# A nanobody on the helices of a phosphate transporter

The target, from a Streptococcus pneumoniae sodium-dependent phosphate transporter: MHLGNYAAKAFDLSYKYIIDLDEKVAEKGHKTEEAINTIDEQLTRYLIALSSEALSQKESEVLTNILDSSRDLERIGDHTEALLNLTDYLQRKNVEFSDAALKELEEVYRQTSDFIKDALDSVENNDIEKARSLVERHEAINKIERVLRKTHIKRLNKGECSTQAGVNFIDIISHYTRVSDHAMNLAEKVFAEQI

The starting binder, a nanobody numbered sequentially along its chain: QVKLEESGGGLVQAGRSLRLSCAASEHLTRFLIIGWFRQAPGKERESVAVIFGRGDSISYADSVKGRFTISRDNAKKTLYLQMNSLKPEDTAVYYCAALRGLVFFDLSWGQGTQVTVSS

The predicted pose of the binder on its target:
Amino acid sequence: MHLGNYAAKAFDLSYKYIIDLDEKVAEKGHKTEEAINTIDEQLTRYLIALSSEALSQKESEVLTNILDSSRDLERIGDHTEALLNLTDYLQRKNVEFSDAALKELEEVYRQTSDFIKDALDSVENNDIEKARSLVERHEAINKIERVLRKTHIKRLNKGECSTQAGVNFIDIISHYTRVSDHAMNLAEKVFAEQI
Amino acid sequence: QVKLEESGGGLVQAGRSLRLSCAASEHLTRFLIIGWFRQAPGKERESVAVIFGRGDSISYADSVKGRFTISRDNAKKTLYLQMNSLKPEDTAVYYCAALRGLVFFDLSWGQGTQVTVSS
Repeated sequence: MHLGNYAAKAFDLSYKYIIDLDEKVAEKGHKTEEAINTIDEQLTRYLIALSSEALSQKESEVLTNILDSSRDLERIGDHTEALLNLTDYLQRKNVEFSDAALKELEEVYRQTSDFIKDALDSVENNDIEKARSLVERHEAINKIERVLRKTHIKRLNKGECSTQAGVNFIDIISHYTRVSDHAMNLAEKVFAEQI
Repeated sequence: QVKLEESGGGLVQAGRSLRLSCAASEHLTRFLIIGWFRQAPGKERESVAVIFGRGDSISYADSVKGRFTISRDNAKKTLYLQMNSLKPEDTAVYYCAALRGLVFFDLSWGQGTQVTVSS
């Protein structure tokens, strides 16, 4: 299993835990995040072994791109860990989301999850046009977050959801936006050299 | 997952040559980085000869420059290390290692082949 696939899996598990509240899903999510860290450590040791002497500027650029990409994937894992911990908090406080909120969450989850996977695919295949096309989808995800933030603030102001549900829903979608930012960073490496 | 299998190691007298082979489960042109590493007893694993950027650049450790040559046969999916003018200091387990891509981060190591150089 590859580092990118582990990051995508960890994100999917974080959503599944929000929906199922199953401790086994949370445990699997934490183990997936640990695997991300282990692979990142192994990769770093490999790259250090390569960097002993006499690397050209081009060779050093390859290593730097690998390290930057690994860092973005590790950051996705960190947000996933935060989402798992947030879900533990929601469970302890008996916070419930409305059916409307759950439908909204599912939609932004699907778009974010598909975005991560498409960004990974663009890098794997060095697909410049696919990577470039992701810029608009990234912007669309950001727009969805802004719309949902306003919607949930209005629900809070009208007393249509508890303060805990509204604030934590906003926190969840904020994490999704940050995950999409890191996935966009990966895709940008595919087309940035041509600008 | 990429599979790598080294062969060609053995016992050889100083000044002689060996050729190591690494059979890969997929085309070598798909690797961002592929190369040979070695580990002598009690020492850290070190790079010996590495191909970067799908063949764009080759880097050699200073201790092997002029004596060792890395090459590949894409049709056979095989990486080679030609080791000439061997020295006792070249005694180590030699490993083939490959990194496929930025996204996959598929880092693969072979099991190693022992090279022993007697004086």

The site is mostly helical. Target Leu43, Tyr46, Leu50 and Ile66 form a hydrophobic face, met by the nanobody's loops and framework. The binder's CDR2 lies near target Glu59, while CDR3 reaches toward the target's N-terminus and Glu124. All structures and binding effects here are computed, and none has been tested by experiment.

Each mutant is compared with the parent sequence, meaning the best design up to that point.

## CDR3 and the target's N-terminus

The binder's Arg100 forms a salt bridge with target Glu124. Its Phe104 rests against target His2 and Glu124, with a backbone hydrogen bond to Leu3. Is the predicted effect of R100K plus F104G on affinity positive, negative or null?

Null, so the parent stays. Lys100 finds no lasting partner, and Gly104 keeps only the backbone bond. Neither the salt bridge nor the aromatic ring seems essential, though one substitution could be masking the other.

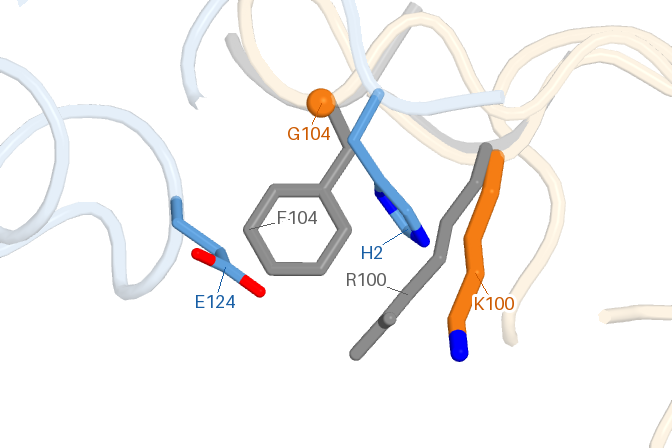
R100K and F104G near target His2 and Glu124, with old side chains in gray, new ones in orange and target residues in blue. Each close-up shows one of several predicted models, with close polar atoms joined by dashes; only those that persist from model to model count as bonds in the text.

The binder's Leu102 touches target Asn65, Ile66 and Val123. What does L102R do to binding?

It strengthens predicted binding, and the mutant becomes the parent sequence. Arg102 keeps the Val123 contact and forms a salt bridge with target Glu193. Arginine probably suits this spot because its long stem can lie against a hydrophobic residue while its tip reaches polar ones.

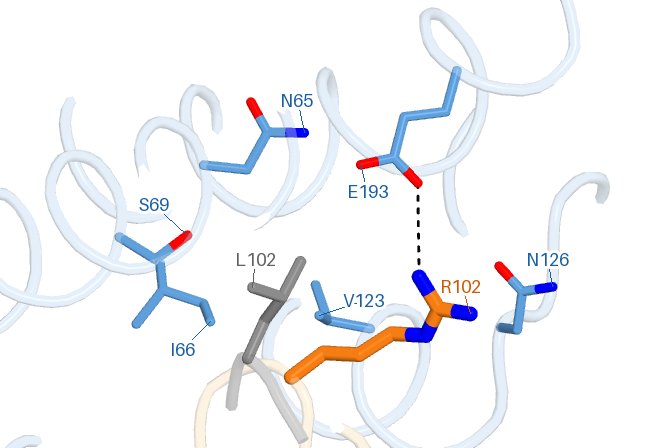
L102R with target Asn65, Ile66, Val123 and Glu193.

The binder's Phe105 sits among target Leu3, Leu43, Ile66, Ser69, Ser70 and Leu73. Does F105H make the binder less sticky?

Yes, it is predicted to be less sticky, and the substitution is dropped. The mutant cannot be placed reliably, so its contacts are unknown. A smaller, more polar ring is plausibly a poor match for this largely greasy pocket.

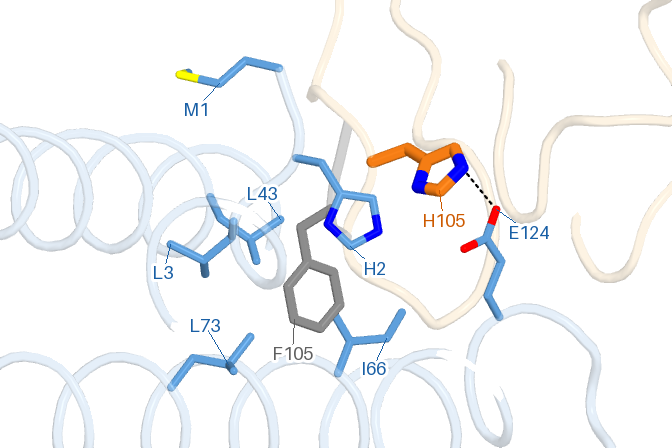
F105H with target Leu3, Leu43, Ile66 and Leu73.

In the current parent, the binder's Phe104 contacts target His2, Gly4, Leu120 and Glu124 and makes its backbone bond to Leu3. Is binding worse or better with F104N?

Much better in the model, and Asn104 is carried forward. It still touches His2 and Glu124, and now hydrogen bonds to the backbone of target Gly4 and Asn5. Nearby, binder Arg102 gains a backbone hydrogen bond to Glu124. The short amide likely satisfies exposed backbone groups in a way that phenylalanine and glycine cannot.

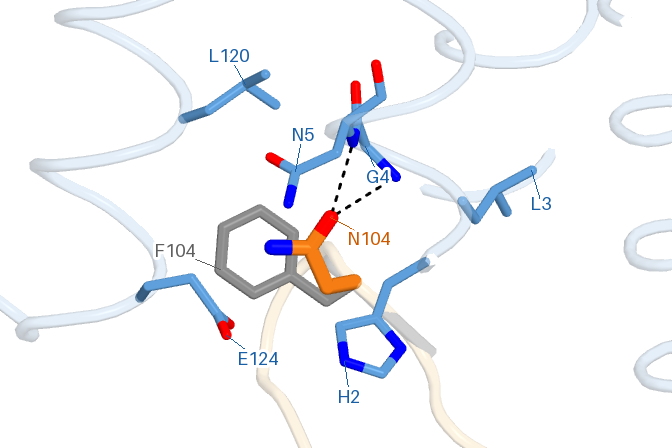
F104N with target His2, Gly4, Asn5 and Glu124.

## CDR1 beside Val62 and Ile66

The binder's Leu32 leans on target Val62 and Ile66. Is L32Q expected to raise affinity, lower it or leave it alone?

It leaves predicted affinity about the same, and the parent stays. Gln32 only grazes those residues, while binder Ile33 picks up target Leu50. The leucine's contacts appear dispensable.

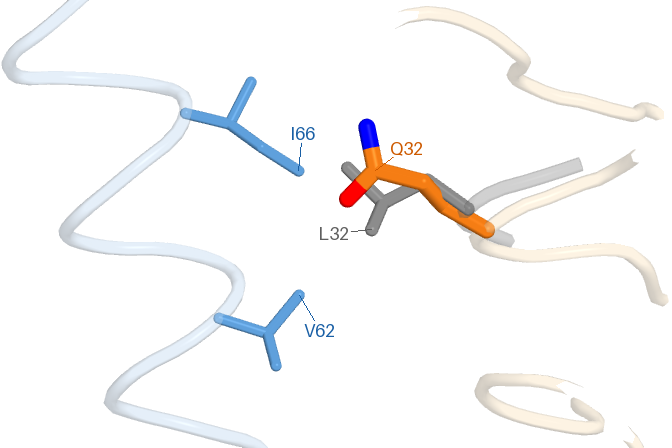
L32Q with target Val62 and Ile66.

What does L32E, which puts a charge in place of that same leucine beside target Val62 and Ile66, do to binding?

Nothing notable: predicted binding holds steady, and leucine remains. Glu32 has no stable contact with the target. Tolerance of both an amide and an acid suggests an edge position, where a side chain can turn toward water.

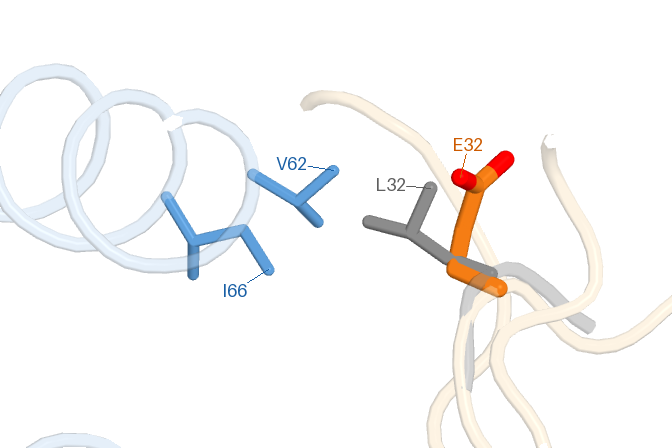
L32E with target Val62 and Ile66.

## The loops across the helical face

The binder's Ile58 just brushes target Glu59, while its Asn104 touches target His2 and Glu124 and bonds to the Gly4 and Asn5 backbone. With I58R and N104K together, is the binder less sticky?

Yes, far less by prediction, and both are set aside. Arg58 finds no regular partner. Lys104 touches Glu124 and makes a backbone bond to target Leu3, but the bonds to Gly4 and Asn5 are gone. Their loss is the likelier cause, although this pair cannot separate the substitutions.

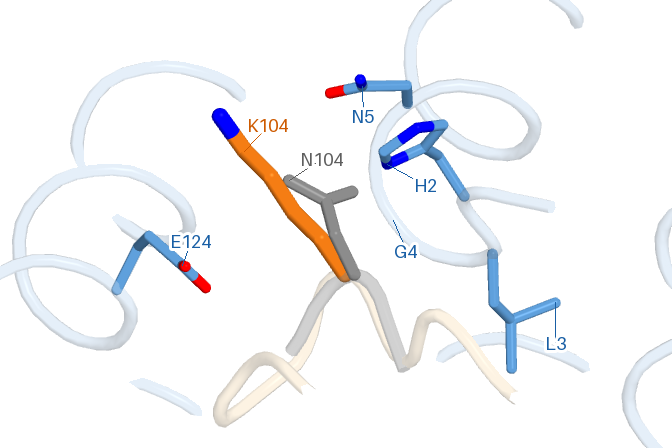
N104K with target His2, Leu3, Gly4, Asn5 and Glu124.

The binder's Leu99 lies against target Leu43 and Tyr46. Does L99P make binding worse or better?

Predicted binding is much worse, so leucine stays. Pro99 reaches only Tyr46, and binder Arg102 loses its hold on target Glu124 and Asn126. Proline is shorter and restricts the backbone, so it probably both uncovers Leu43 and bends CDR3 out of position.

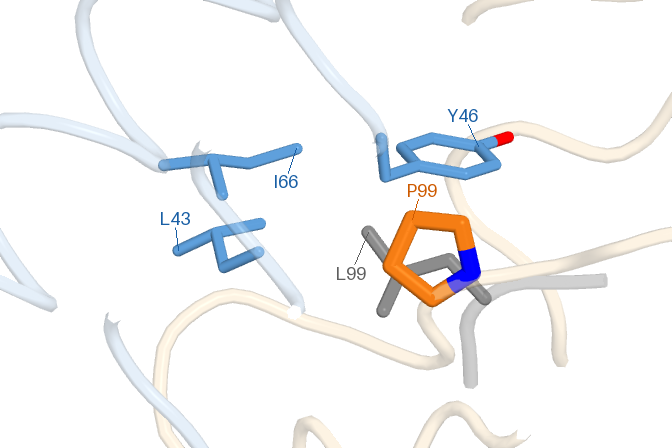
L99P with target Leu43, Tyr46 and Ile66.

The binder's Ile33 contacts target Tyr46. Is the effect of I33T positive, negative or null?

Null in the prediction, and the parent is unchanged. Thr33 hydrogen bonds to Tyr46. Tyrosine offers both a ring and a hydroxyl, so this may be an even trade of hydrophobic contact for polar contact.

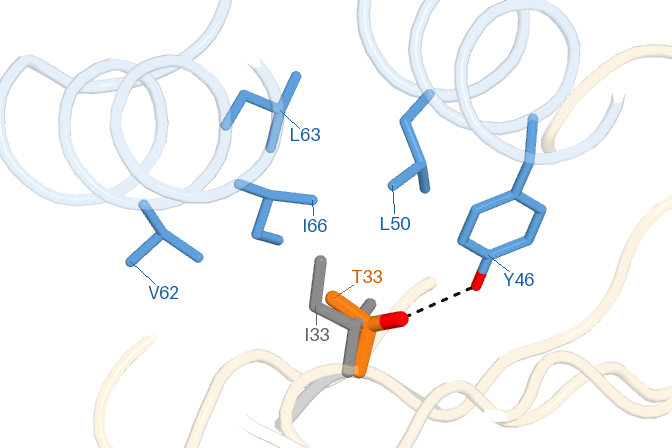
I33T with target Tyr46, Leu50 and Ile66.

The binder's Phe105 occupies the pocket lined by target Leu3, Leu43, Ile66, Ser69 and Ser70. What does F105M do to binding?

It weakens modeled binding and is not kept. Met105 touches the same residues, so the contacts at this position do not explain the drop, though neighboring binder Val103 loses target Leu73. Taken with the histidine result, this suggests the pocket prefers a ring that is both rigid and nonpolar.

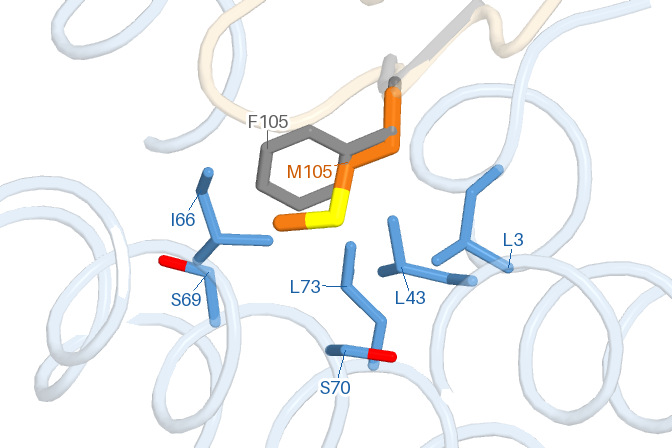
F105M with target Leu3, Leu43, Ile66, Ser69 and Ser70.

The binder's Ser59 skims the target around Glu53 and Glu59. Its Arg102 now lies along target Val123, Glu124, Asn126 and Ile195, with a backbone bond to Glu124. Do S59G and R102I make the binder less sticky?

Yes, the predicted loss is large, and neither is kept. Gly59 makes little contact. Ile102 keeps Ile195 but shifts to target Ile66 and Ser69, giving up the Glu124 bond. That fits the earlier preference for arginine over leucine, though the glycine may also contribute.

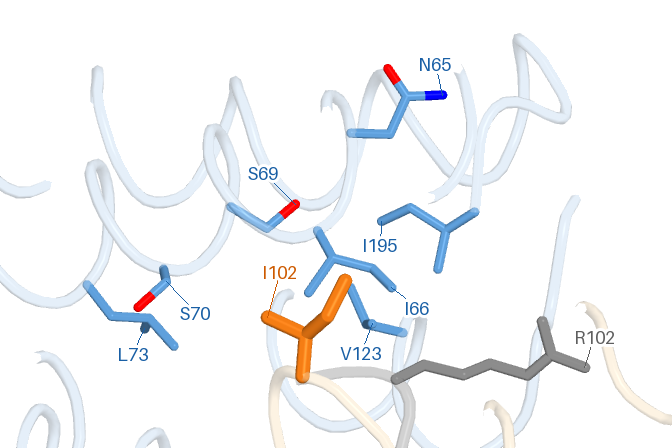
R102I with target Ile66, Ser69, Val123 and Ile195.

## Around Glu59 and Val123

The binder's Phe52 meets target Glu59, Val62 and Leu63, while its Gly55 has no consistent contact. Is binding worse or better with F52W and G55I?

Better, by prediction, and the pair joins the parent sequence. Trp52 spans target Leu50, Leu55, Glu59 and Val62, and Ile55 settles against target Lys58, Glu59 and Val62. The larger side chains probably bury more of the helix, including the carbon stems of its charged residues. Their separate contributions are unknown.

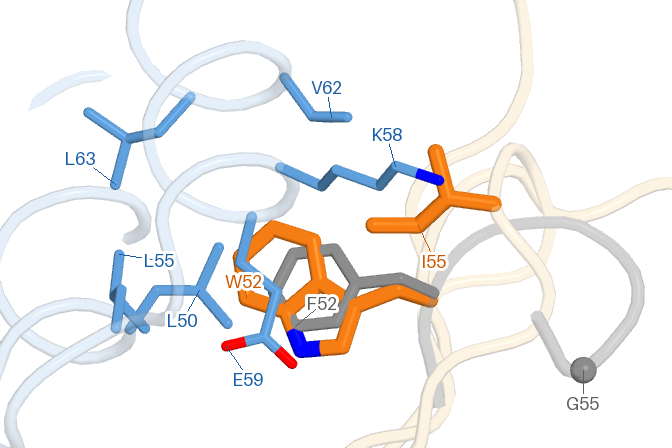
F52W and G55I with target Leu50, Leu55, Lys58, Glu59 and Val62.

The binder's Val103 nestles among target Leu73, Leu120, Val123, Glu124 and Leu186, and its backbone bonds to Gly4 and Glu124. Is the effect of V103F on affinity positive, negative or null?

The predicted effect is strongly negative, and valine stays. Phe103 touches only Val123 and Glu124, its backbone bonds vanish, and binder Arg102 loses contacts too. The ring is probably too big for the recess and pushes the loop away.

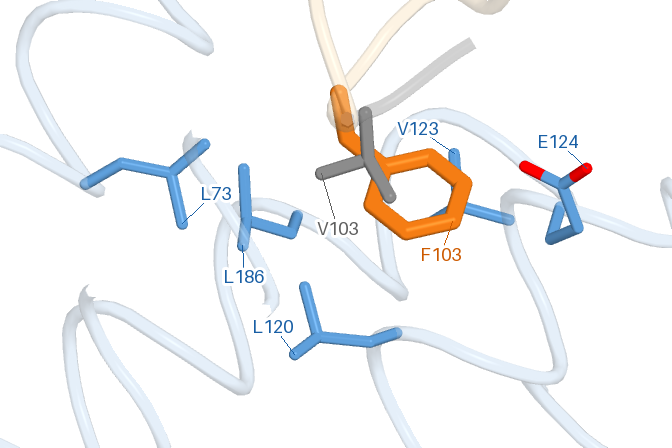
V103F with target Leu73, Leu120, Val123, Glu124 and Leu186.

The binder's Ser57 hydrogen bonds to target Glu59, which its Ile58 only brushes. What do S57A and I58L do to binding?

Predicted binding hardly moves, so the parent is retained. Both new side chains make only glancing contact with Glu59. The lost hydrogen bond may be worth little because water can replace it.

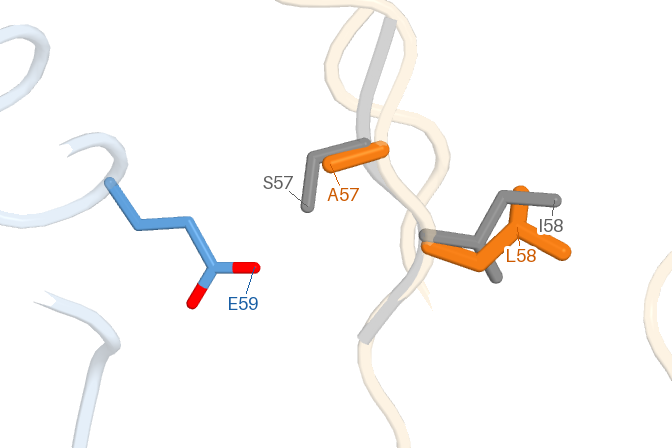
S57A and I58L with target Glu59.

In this parent, the binder's Leu32 has no lasting target contact, and its Val50 touches target Leu50. With L32Q and V50A, does the binder become less sticky?

No, it is predicted to be stickier, and both are carried forward. Gln32 contacts target Ile66, while Ala50 only grazes target Leu50 and Glu53. Binder Ser47 gains contact with both and hydrogen bonds to Glu53, and binder Glu46 is no longer near that like charge. The smaller alanine may let the framework settle differently. L32Q alone was neutral on an earlier parent, which hints at V50A without isolating it.

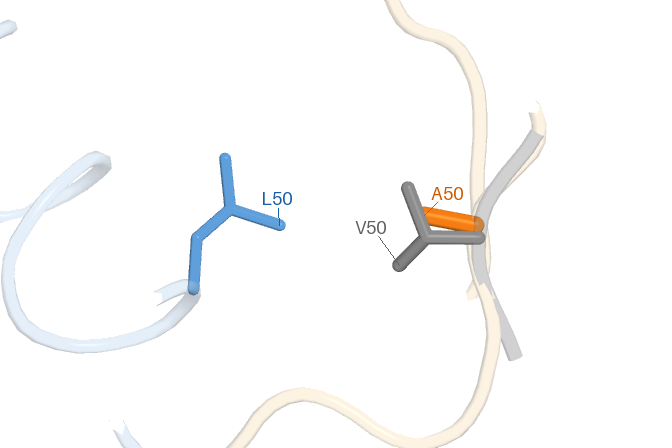
V50A with target Leu50.

The binder's Ile33 rests on target Leu50, and its Arg102 contacts target Val123, Glu124 and Asn126, bonding to Glu124 through its backbone. Is binding worse or better with I33L and R102P?

Far worse in the model, and the pair is dropped. Leu33 keeps the Leu50 contact. Pro102 still touches Val123 and Glu124 but loses Asn126 and the hydrogen bond. Proline has no backbone NH to donate, making it the likelier cause, though it is not tested alone.

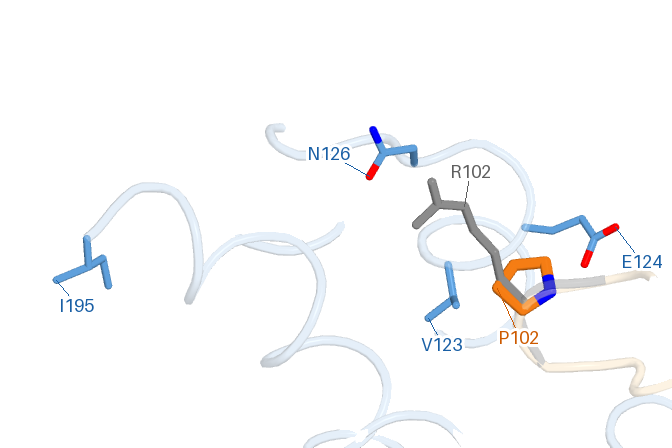
R102P with target Val123, Glu124 and Asn126.

The binder's Ile58 still sits at the fringe of target Glu59. Is the effect of I58R by itself positive, negative or null?

Null, as computed, and isoleucine stays. Arg58 remains at the fringe and forms no salt bridge. Although the parent differs, this supports N104K as the source of the earlier large loss.

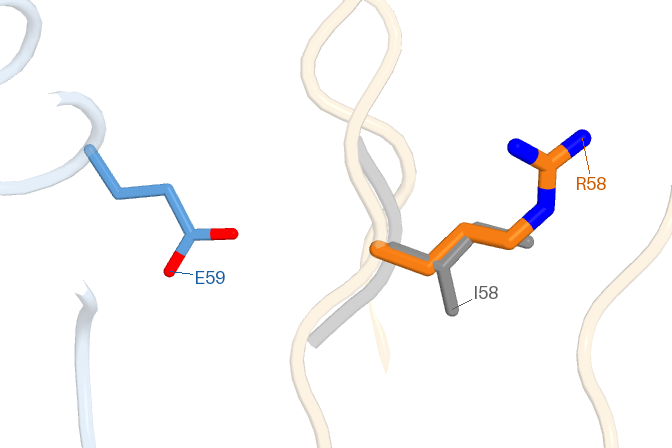
I58R with target Glu59.

## The interface as a whole

The best design carries L32Q, V50A, F52W, G55I, L102R and F104N. It is predicted to bind far better than the start, with a confidently modeled interface.

Its sequence is: QVKLEESGGGLVQAGRSLRLSCAASEHLTRFQIIGWFRQAPGKERESVAAIWGRIDSISYADSVKGRFTISRDNAKKTLYLQMNSLKPEDTAVYYCAALRGRVNFDLSWGQGTQVTVSS

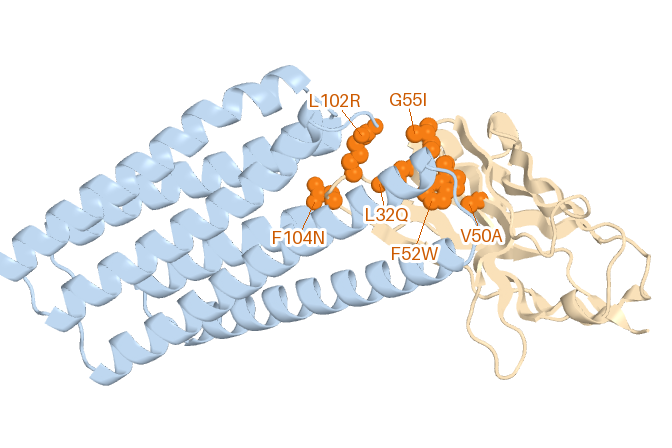
The final complex, with the target in pale blue, the binder in pale orange and side chains that differ from the start as orange spheres.

The predictions favor a closely fitted CDR3. That means leucine at binder position 99 against target Leu43 and Tyr46, arginine at 102 along Val123 to Asn126, and a compact valine at 103 in the recess by Leu120. Asparagine at 104 bonds to the target's N-terminal backbone, and phenylalanine at 105 fills the pocket between Leu3, Leu43 and Ile66.

In CDR2, the models favor bulky hydrophobic residues at 52 and 55, together covering the helix around target Glu59 and Val62. Alanine at 50, paired with glutamine at 32, accompanies added framework contact at target Glu53. Binder Phe37 and Trp109 lie against target Tyr46 but are never varied. Binder positions 32, 33, 57 and 58 look tolerant.

The predictions argue against proline at 99, a large ring at 103, and histidine or methionine at 105. On the less direct evidence of paired substitutions, they also disfavor isoleucine or proline at 102 and lysine at 104.